Client: One target arginine sits in a helix, among leucines and a methionine. The target is a DUF2384 domain-containing protein from Pseudomonas, and the binder is a nanobody, numbered sequentially along its chain.

Target: MDAVDLPRMSVPALMEYLRAADGVSVSLERYLQVFAMHPETLAARAGVTCRELSHTPESAPVQAFIRDALRVVLMLAESGSSLDRVIFCFRNEPLPAFDYRTAEELVSAGKTDHVLQFIESWLAGAQG

Starting binder: QVQLQESGGGVVGPGGSLRLACAFSGRTSLIAEMAWFRQTPGEERDFVAAIKIYNGRTSYGDFVEGRFTITRDNAKNTVNLQMNFLKPEDTADYYCAAKDYVDFGDDFDYWGQGTQVTVSS

Modelled complex:
Amino acid sequence: MDAVDLPRMSVPALMEYLRAADGVSVSLERYLQVFAMHPETLAARAGVTCRELSHTPESAPVQAFIRDALRVVLMLAESGSSLDRVIFCFRNEPLPAFDYRTAEELVSAGKTDHVLQFIESWLAGAQG
Amino acid sequence: QVQLQESGGGVVGPGGSLRLACAFSGRTSLIAEMAWFRQTPGEERDFVAAIKIYNGRTSYGDFVEGRFTITRDNAKNTVNLQMNFLKPEDTADYYCAAKDYVDFGDDFDYWGQGTQVTVSS
């Protein structure tokens, strides 16, 4: 069974796919798959050790990073771009307004609201 | 952030009807579910109704007994609560609440200021 077809996947389908077995947390395994991310990188982004990540993926710092990353992705998806393109941009697009850091790096640094404000301004300009 | 504003509260006789509305604005793409709760002074909030924004699925508190209907209007970013056959025990402050897409827990993340419904003879 093919698990994920990001170019054709809707936001509700993605969020349901990411739901962990406990019903309340985001699945680390599925997040890593969807974002094409090594566990070591996510541990660094969330500010935990790899051991902490392996043993308690539902911990507050891991889940806070993942949820904020998803909020940025969901806002970027308002552009109408497919989820694969949105996730690629989230992880890789250097942002001149933020000293060429990516949105992922900014979320890791606790600047999620600044990124969301930037996306809101960008979306408003794209409409006009 | 998401802002919620309730309207439609008021005074009505027993057996009457009211239609509450909740307008939501701001980062609305982040909202997965909307709900109504009610509260009388000194008591805990009671769940009234909820609706999932993306598919329209609804749920209701047991005391509703088919008298209330929650609906959505995605074009207006509003959720409505049609309340029929109102009883004096329905008197309460009614609150709109919203749940973030990324929060799979039971708690609602955003709350309105409330609107008073009074059912009196």
């Amino acid at each position: 069974m093919d698990a994920v077809d990001l170019p054709r996947m809707s936001v509700p389908a993605l969020m349901e796919y990411l739901r962990a077995a406990d019903g309340v947390s985001v699945s680390l395994e599925r997040y890593l798959q969807v974002f094409a991310m090594h566990p070591e990188t996510l541990a660094a982004r969330a500010g935990v050790t790899c051991r902490e990540l392996s043993h308690t993926p539902e911990s507050a710092p891991v889940q806070a990073f993942i949820r904020d990353a998803l909020r940025v992705v969901l806002m970027l998806a308002e552009s109408g771009s497919s989820l694969d393109r949105v996730i690629f941009c989230f992880r890789n697009e250097p942002l001149p307004a933020f000293d060429y850091r990516t949105a992922e790096e900014l979320v890791s640094a606790g600047k999620t609201d600044h990124v969301l404000q930037f996306i809101e301004s960008w979306l408003a300009g794209a409409q006009g | 952030q998401v802002q919620l504003q309730e309207s439609g509260g008021g005074v009505v006789g027993p057996g009457g009807s009211l239609r509450l509305a909740c307008a939501f604005s701001g980062r609305t793409s982040l909202i997965a579910e909307m709900a109504w709760f009610r509260q009388t002074p000194g008591e805990e909030r009671d769940f009234v109704a909820a609706i999932k924004i993306y598919n329209g699925r609804t749920s209701y508190g047991d005391f509703v007994e088919g008298r209330f209907t929650i609906t959505r209007d995605n074009a207006k970013n509003t959720v409505n609560l049609q309340m029929n056959f109102l009883k004096p025990e329905d008197t309460a402050d009614y609150y709109c609440a919203a749940k973030d897409y990324v929060d799979f827990g039971d708690d609602f993340d955003y709350w309105g200021q409330g609107t008073q419904v009074t059912v009196s003879s």

Consultant: That arginine is R71, and the site spans helices and a neighbouring loop. Every structure and outcome here is computed, not measured.

Client: Should I expect Y to F at position 101, with F to E at 104, to change binding?

Consultant: Yes, much for the worse, with no reliable pose predicted. In the parent sequence, these CDR3 rings cover target V11, P12, M15, L18 and loop residues R19 and V24 to V26. A charge probably suits that largely nonpolar surface poorly.

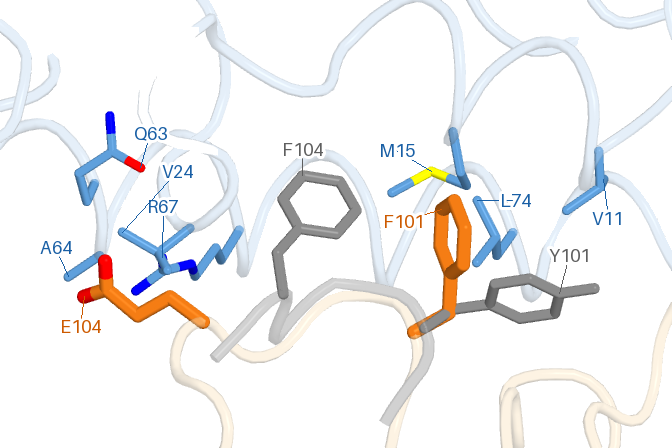
Mutations at 101 and 104 overlaid on the parent pose near target M15 and V24, with old side chains gray, new ones orange and target residues blue. Throughout, dashed lines are the polar contacts of just the one model drawn; the description keeps to bonds found in a majority of the models.

Client: Should S to A at position 29, with Y to S at 54, bind worse?

Consultant: No, better, by prediction, so this candidate becomes the parent sequence. In CDR1, A29 loses a hydrogen bond to target E78 but still touches it; in CDR2, S54 still meets target P12. These contacts don't explain the gain.

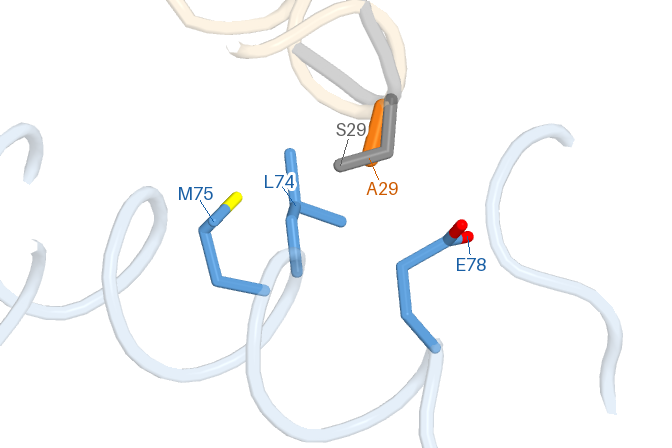
S to A at position 29, near target E78.

Client: Is A to S at position 29, with V to T at 102, stronger or weaker?

Consultant: Much weaker, as modelled. S29 regains its hydrogen bond. T102 hydrogen-bonds to target R71 but loses valine's contact with M15 and backbone bond to R67. Polarity may be unwelcome here.

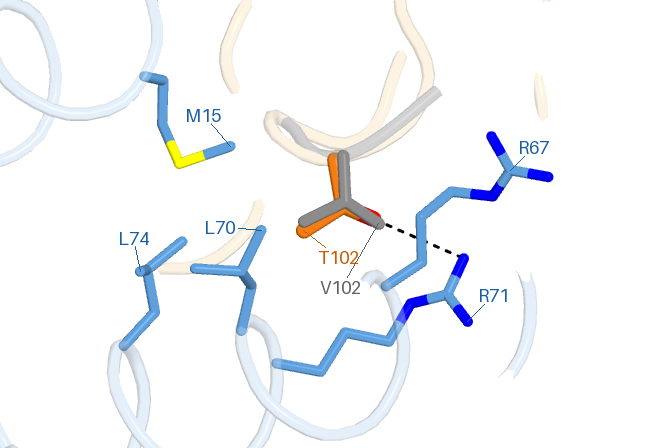
V to T at position 102, among target M15, R67 and R71.

Client: Do V to K at position 102 and F to Q at 104 leave binding intact?

Consultant: No, predicted binding falls sharply, without a dependable pose. Both mutations replace hydrophobic contacts, and lysine would bring positive charge near target R67 and R71.

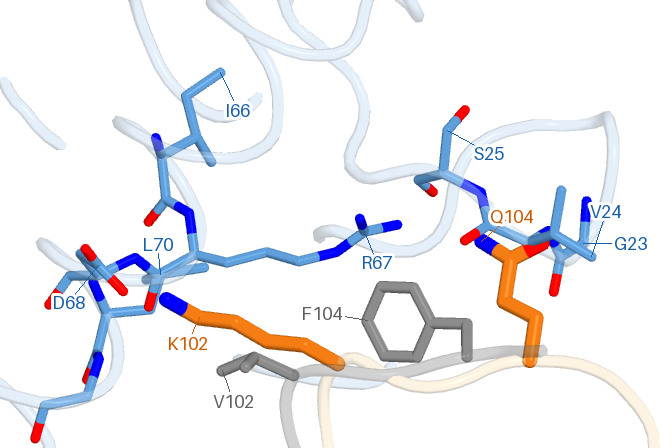
Mutations at 102 and 104 overlaid on the parent pose, near target V24, R67 and R71.

Client: Would L to K at position 30, with D to E at 100, bind worse?

Consultant: Yes, worse than the parent sequence, predictions say. K30 abandons leucine's packing against target R71, L74 and M75, while E100 keeps the salt bridge to R71. Binder D103 gains a bridge to R71, and binder R27 trades target D113 for E78.

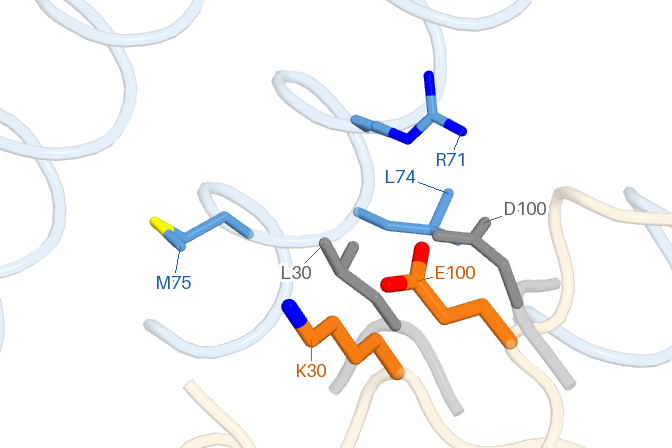
Mutations at 30 and 100, beside target R71, L74 and M75.

Client: Which describes R to S at position 27, stronger or weaker?

Consultant: Far weaker, computationally. This CDR1 arginine forms salt bridges with target D113 and E120 and lies against M75 and L116. Short, neutral serine manages only a hydrogen bond to E120.

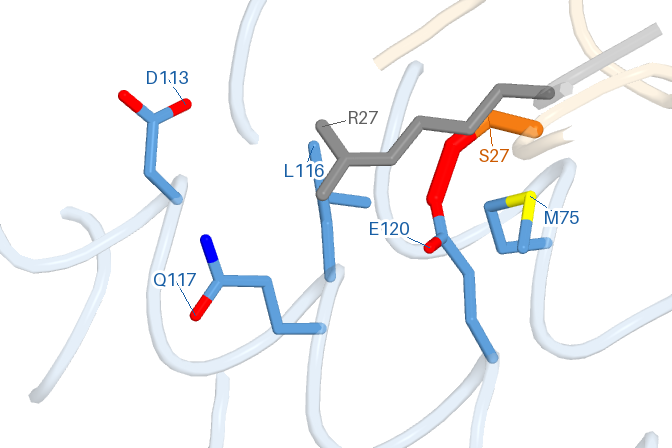
R to S at position 27, near target D113 and E120.

Client: Should Y to F at position 101, with F to V at 104, change binding?

Consultant: Yes, a large loss is predicted, and the pose is uncertain. Valine may be too small to span target M15 and the loop, though tyrosine's missing hydroxyl could also matter.

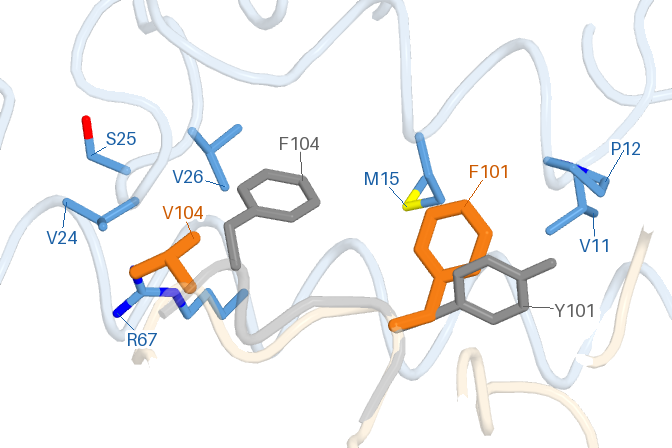
Mutations at 101 and 104 overlaid on the parent pose, near target M15 and V26.

Client: Should R to V at position 57, with D to N at 103, bind worse?

Consultant: No, it is expected to bind better, and both mutations carry forward. Each removes a charge, but neither position steadily touches the target before or after, so contacts offer no explanation.

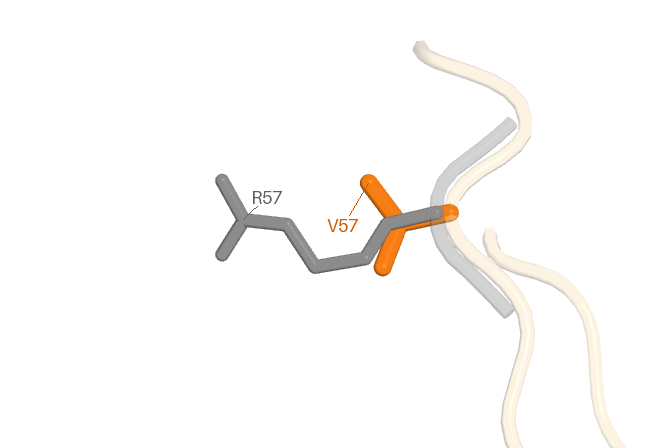
R to V at position 57, with no target residue close enough to draw.

Client: Is Y to S at position 101 stronger or weaker?

Consultant: Weaker, in the prediction. Tyrosine covers target V11, P12, M15 and L74, whereas serine only grazes the last two. This patch seems to reward a broad side chain.

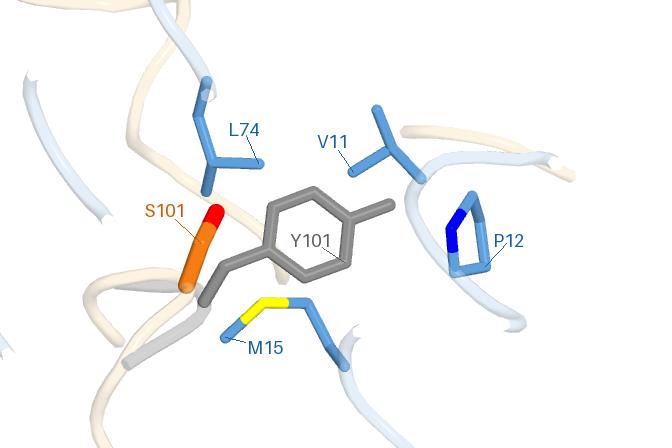
Y to S at position 101, near target V11, P12, M15 and L74.

Client: Does L to Y at position 30 leave binding intact?

Consultant: No, modelled binding is far worse. The ring keeps target L74 but leaves R71 and M75 for V11 and E78. Binder Y101 loses target L74 and binder V102 loses M15, suggesting the bulk disturbs its neighbours.

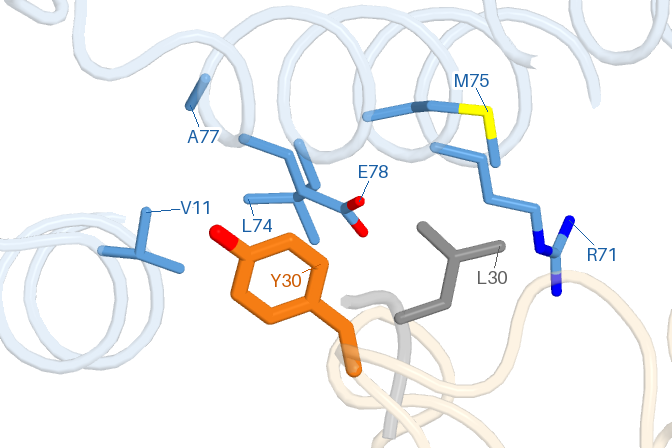
L to Y at position 30, near target L74, M75 and E78.

Client: Would R to Y at position 27, with F to V at 104, bind worse?

Consultant: Yes, far worse by prediction, with no trustworthy pose. Tyrosine cannot form arginine's salt bridges, and valine offers the target loop less surface; either could be responsible.

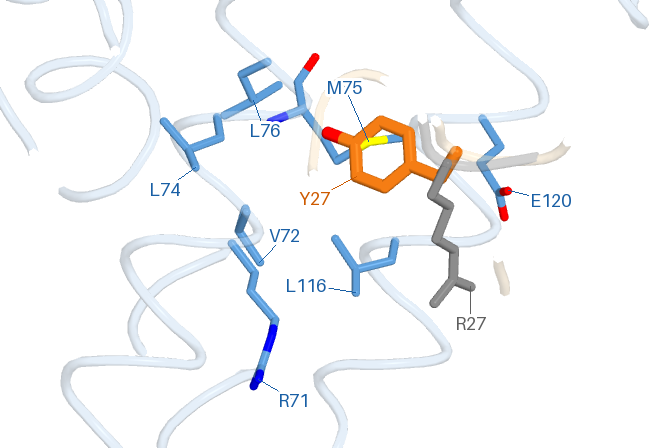
R to Y at position 27 overlaid on the parent pose, near target M75, L116 and E120.

Client: Is D to E at position 100, alone, stronger or weaker?

Consultant: Stronger, as computed, making it the parent sequence. Both acids pair with target R71; glutamate's extra reach may ease the geometry. This suggests K30 caused the earlier paired loss, although that parent differed.

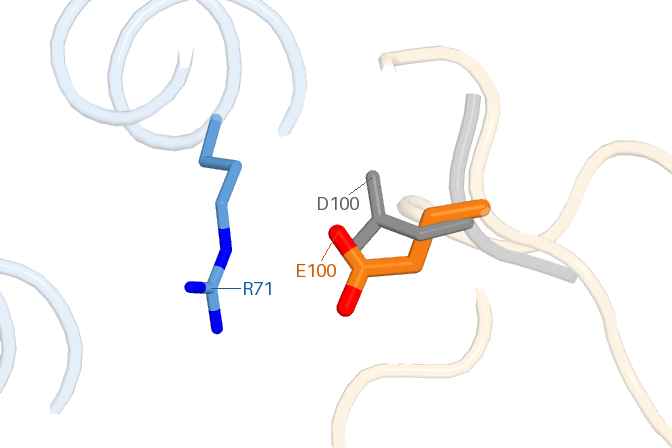
D to E at position 100, beside target R71.

Client: Should L to N at position 30, with V to S at 102, change binding?

Consultant: Yes, much for the worse, predictions indicate. N30 hydrogen-bonds to target E78 and the L74 backbone but loses R71 and M75, while S102 retains only R71. Binder R27 again swaps target D113 for E78. The new bonds apparently cannot repay the lost packing.

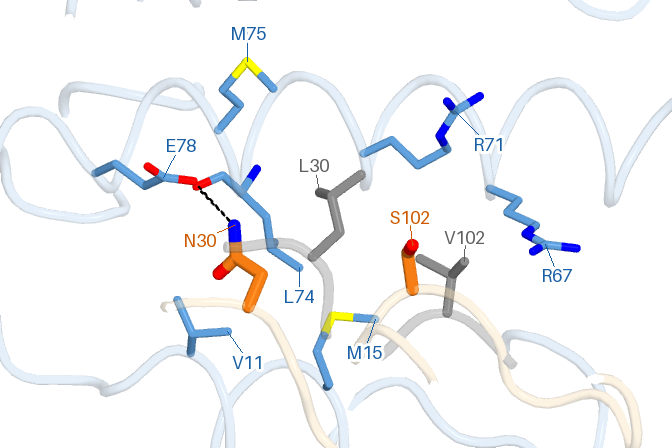
Mutations at 30 and 102, near target R71, L74 and E78.

Client: Should V to Y at position 102, with F to S at 104, bind worse?

Consultant: Yes, far worse, as modelled. Y102 leaves target R71, reaches R19 and V26, and hydrogen-bonds to the M15 backbone, but S104 holds no lasting contact. The pose shifts, and binder Y101 loses target V11 and P12.

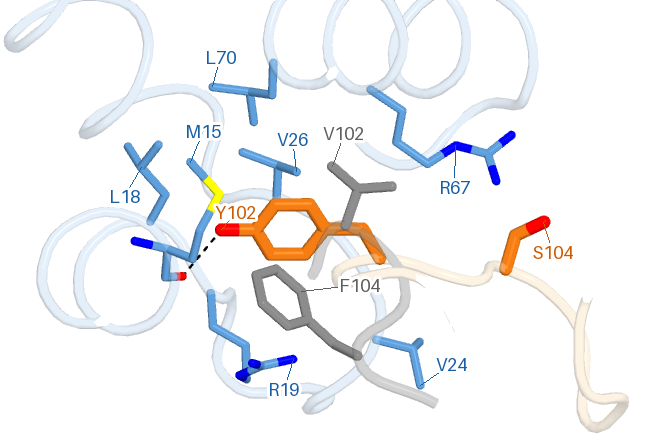
Mutations at 102 and 104, near target M15, R19 and V26.

Client: Is L to E at position 30 stronger or weaker?

Consultant: Much weaker, by prediction. Despite its opposite charge, glutamate merely brushes target R71 and loses L74 and M75. The spot appears to need leucine's nonpolar shape.

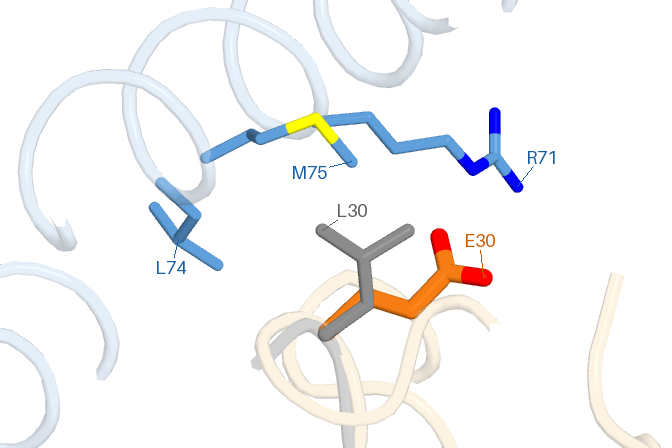
L to E at position 30, near target R71, L74 and M75.

Client: Do S to Y at position 54 and N to D at 55 change binding?

Consultant: They leave predicted binding about the same, so the parent sequence stays. Y54 adds target S10 to its P12 contact, without evident benefit, and position 55 still has no steady partner.

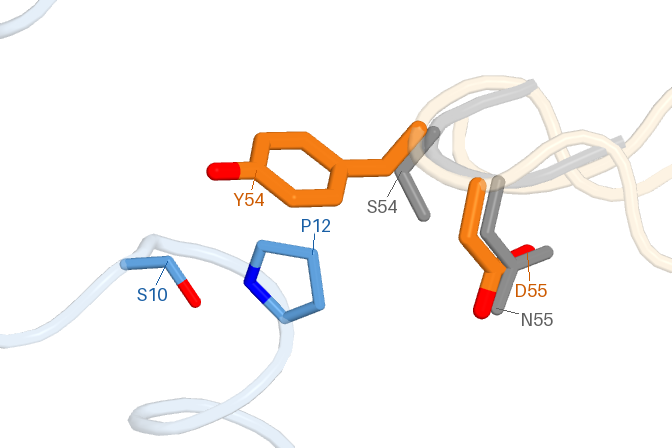
Mutations at 54 and 55, near target S10 and P12.

Client: Would R to V at position 27, with Y to W at 101, bind worse?

Consultant: Yes, it is expected to bind worse. V27 keeps only target M75, forfeiting both salt bridges. W101 retains tyrosine's partners, but binder L30 loses target L74 and binder V102 loses M15. Either mutation could contribute.

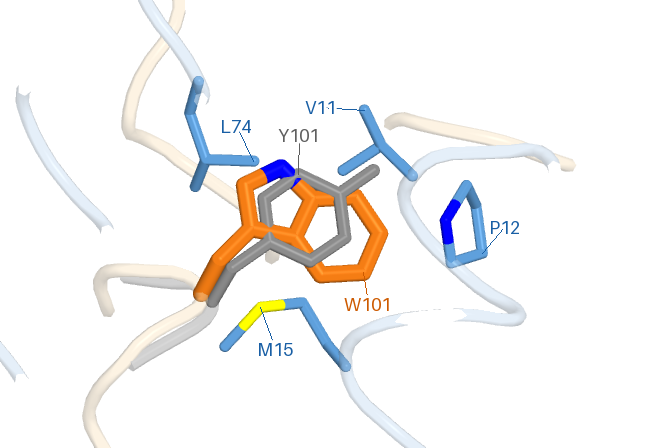
Y to W at position 101, near target V11, P12, M15 and L74.

Client: Which design is best overall?

Consultant: The one carrying A29, S54, V57, E100 and N103. It is predicted to bind far better than the start, with a confidently modelled interface.

Its sequence: QVQLQESGGGVVGPGGSLRLACAFSGRTALIAEMAWFRQTPGEERDFVAAIKISNGVTSYGDFVEGRFTITRDNAKNTVNLQMNFLKPEDTADYYCAAKEYVNFGDDFDYWGQGTQVTVSS

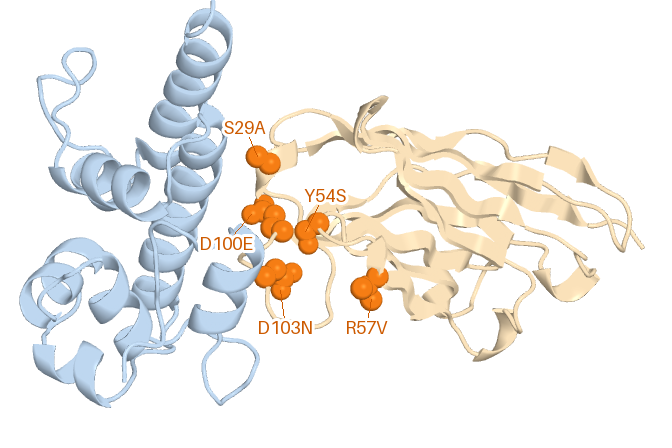
The final complex, target pale blue and binder pale orange, with side chains differing from the start as orange spheres.

Client: What does this target want from a binder?

Consultant: The predictions favor hydrophobic packing supported by salt bridges. Keep arginine at 27 for target D113 and E120, and glutamate at 100 for R71. Keep leucine at 30 against L74 and M75, and a ring at 101, such as tyrosine, over V11, P12 and M15. They also favor compact valine at 102 and phenylalanine at 104 against the target loop, though neither is mutated alone. Small residues suffice at 29 and 54. Avoid charge or bulk at 30, shrinking the CDR3 rings, and trading nonpolar packing for hydrogen bonds.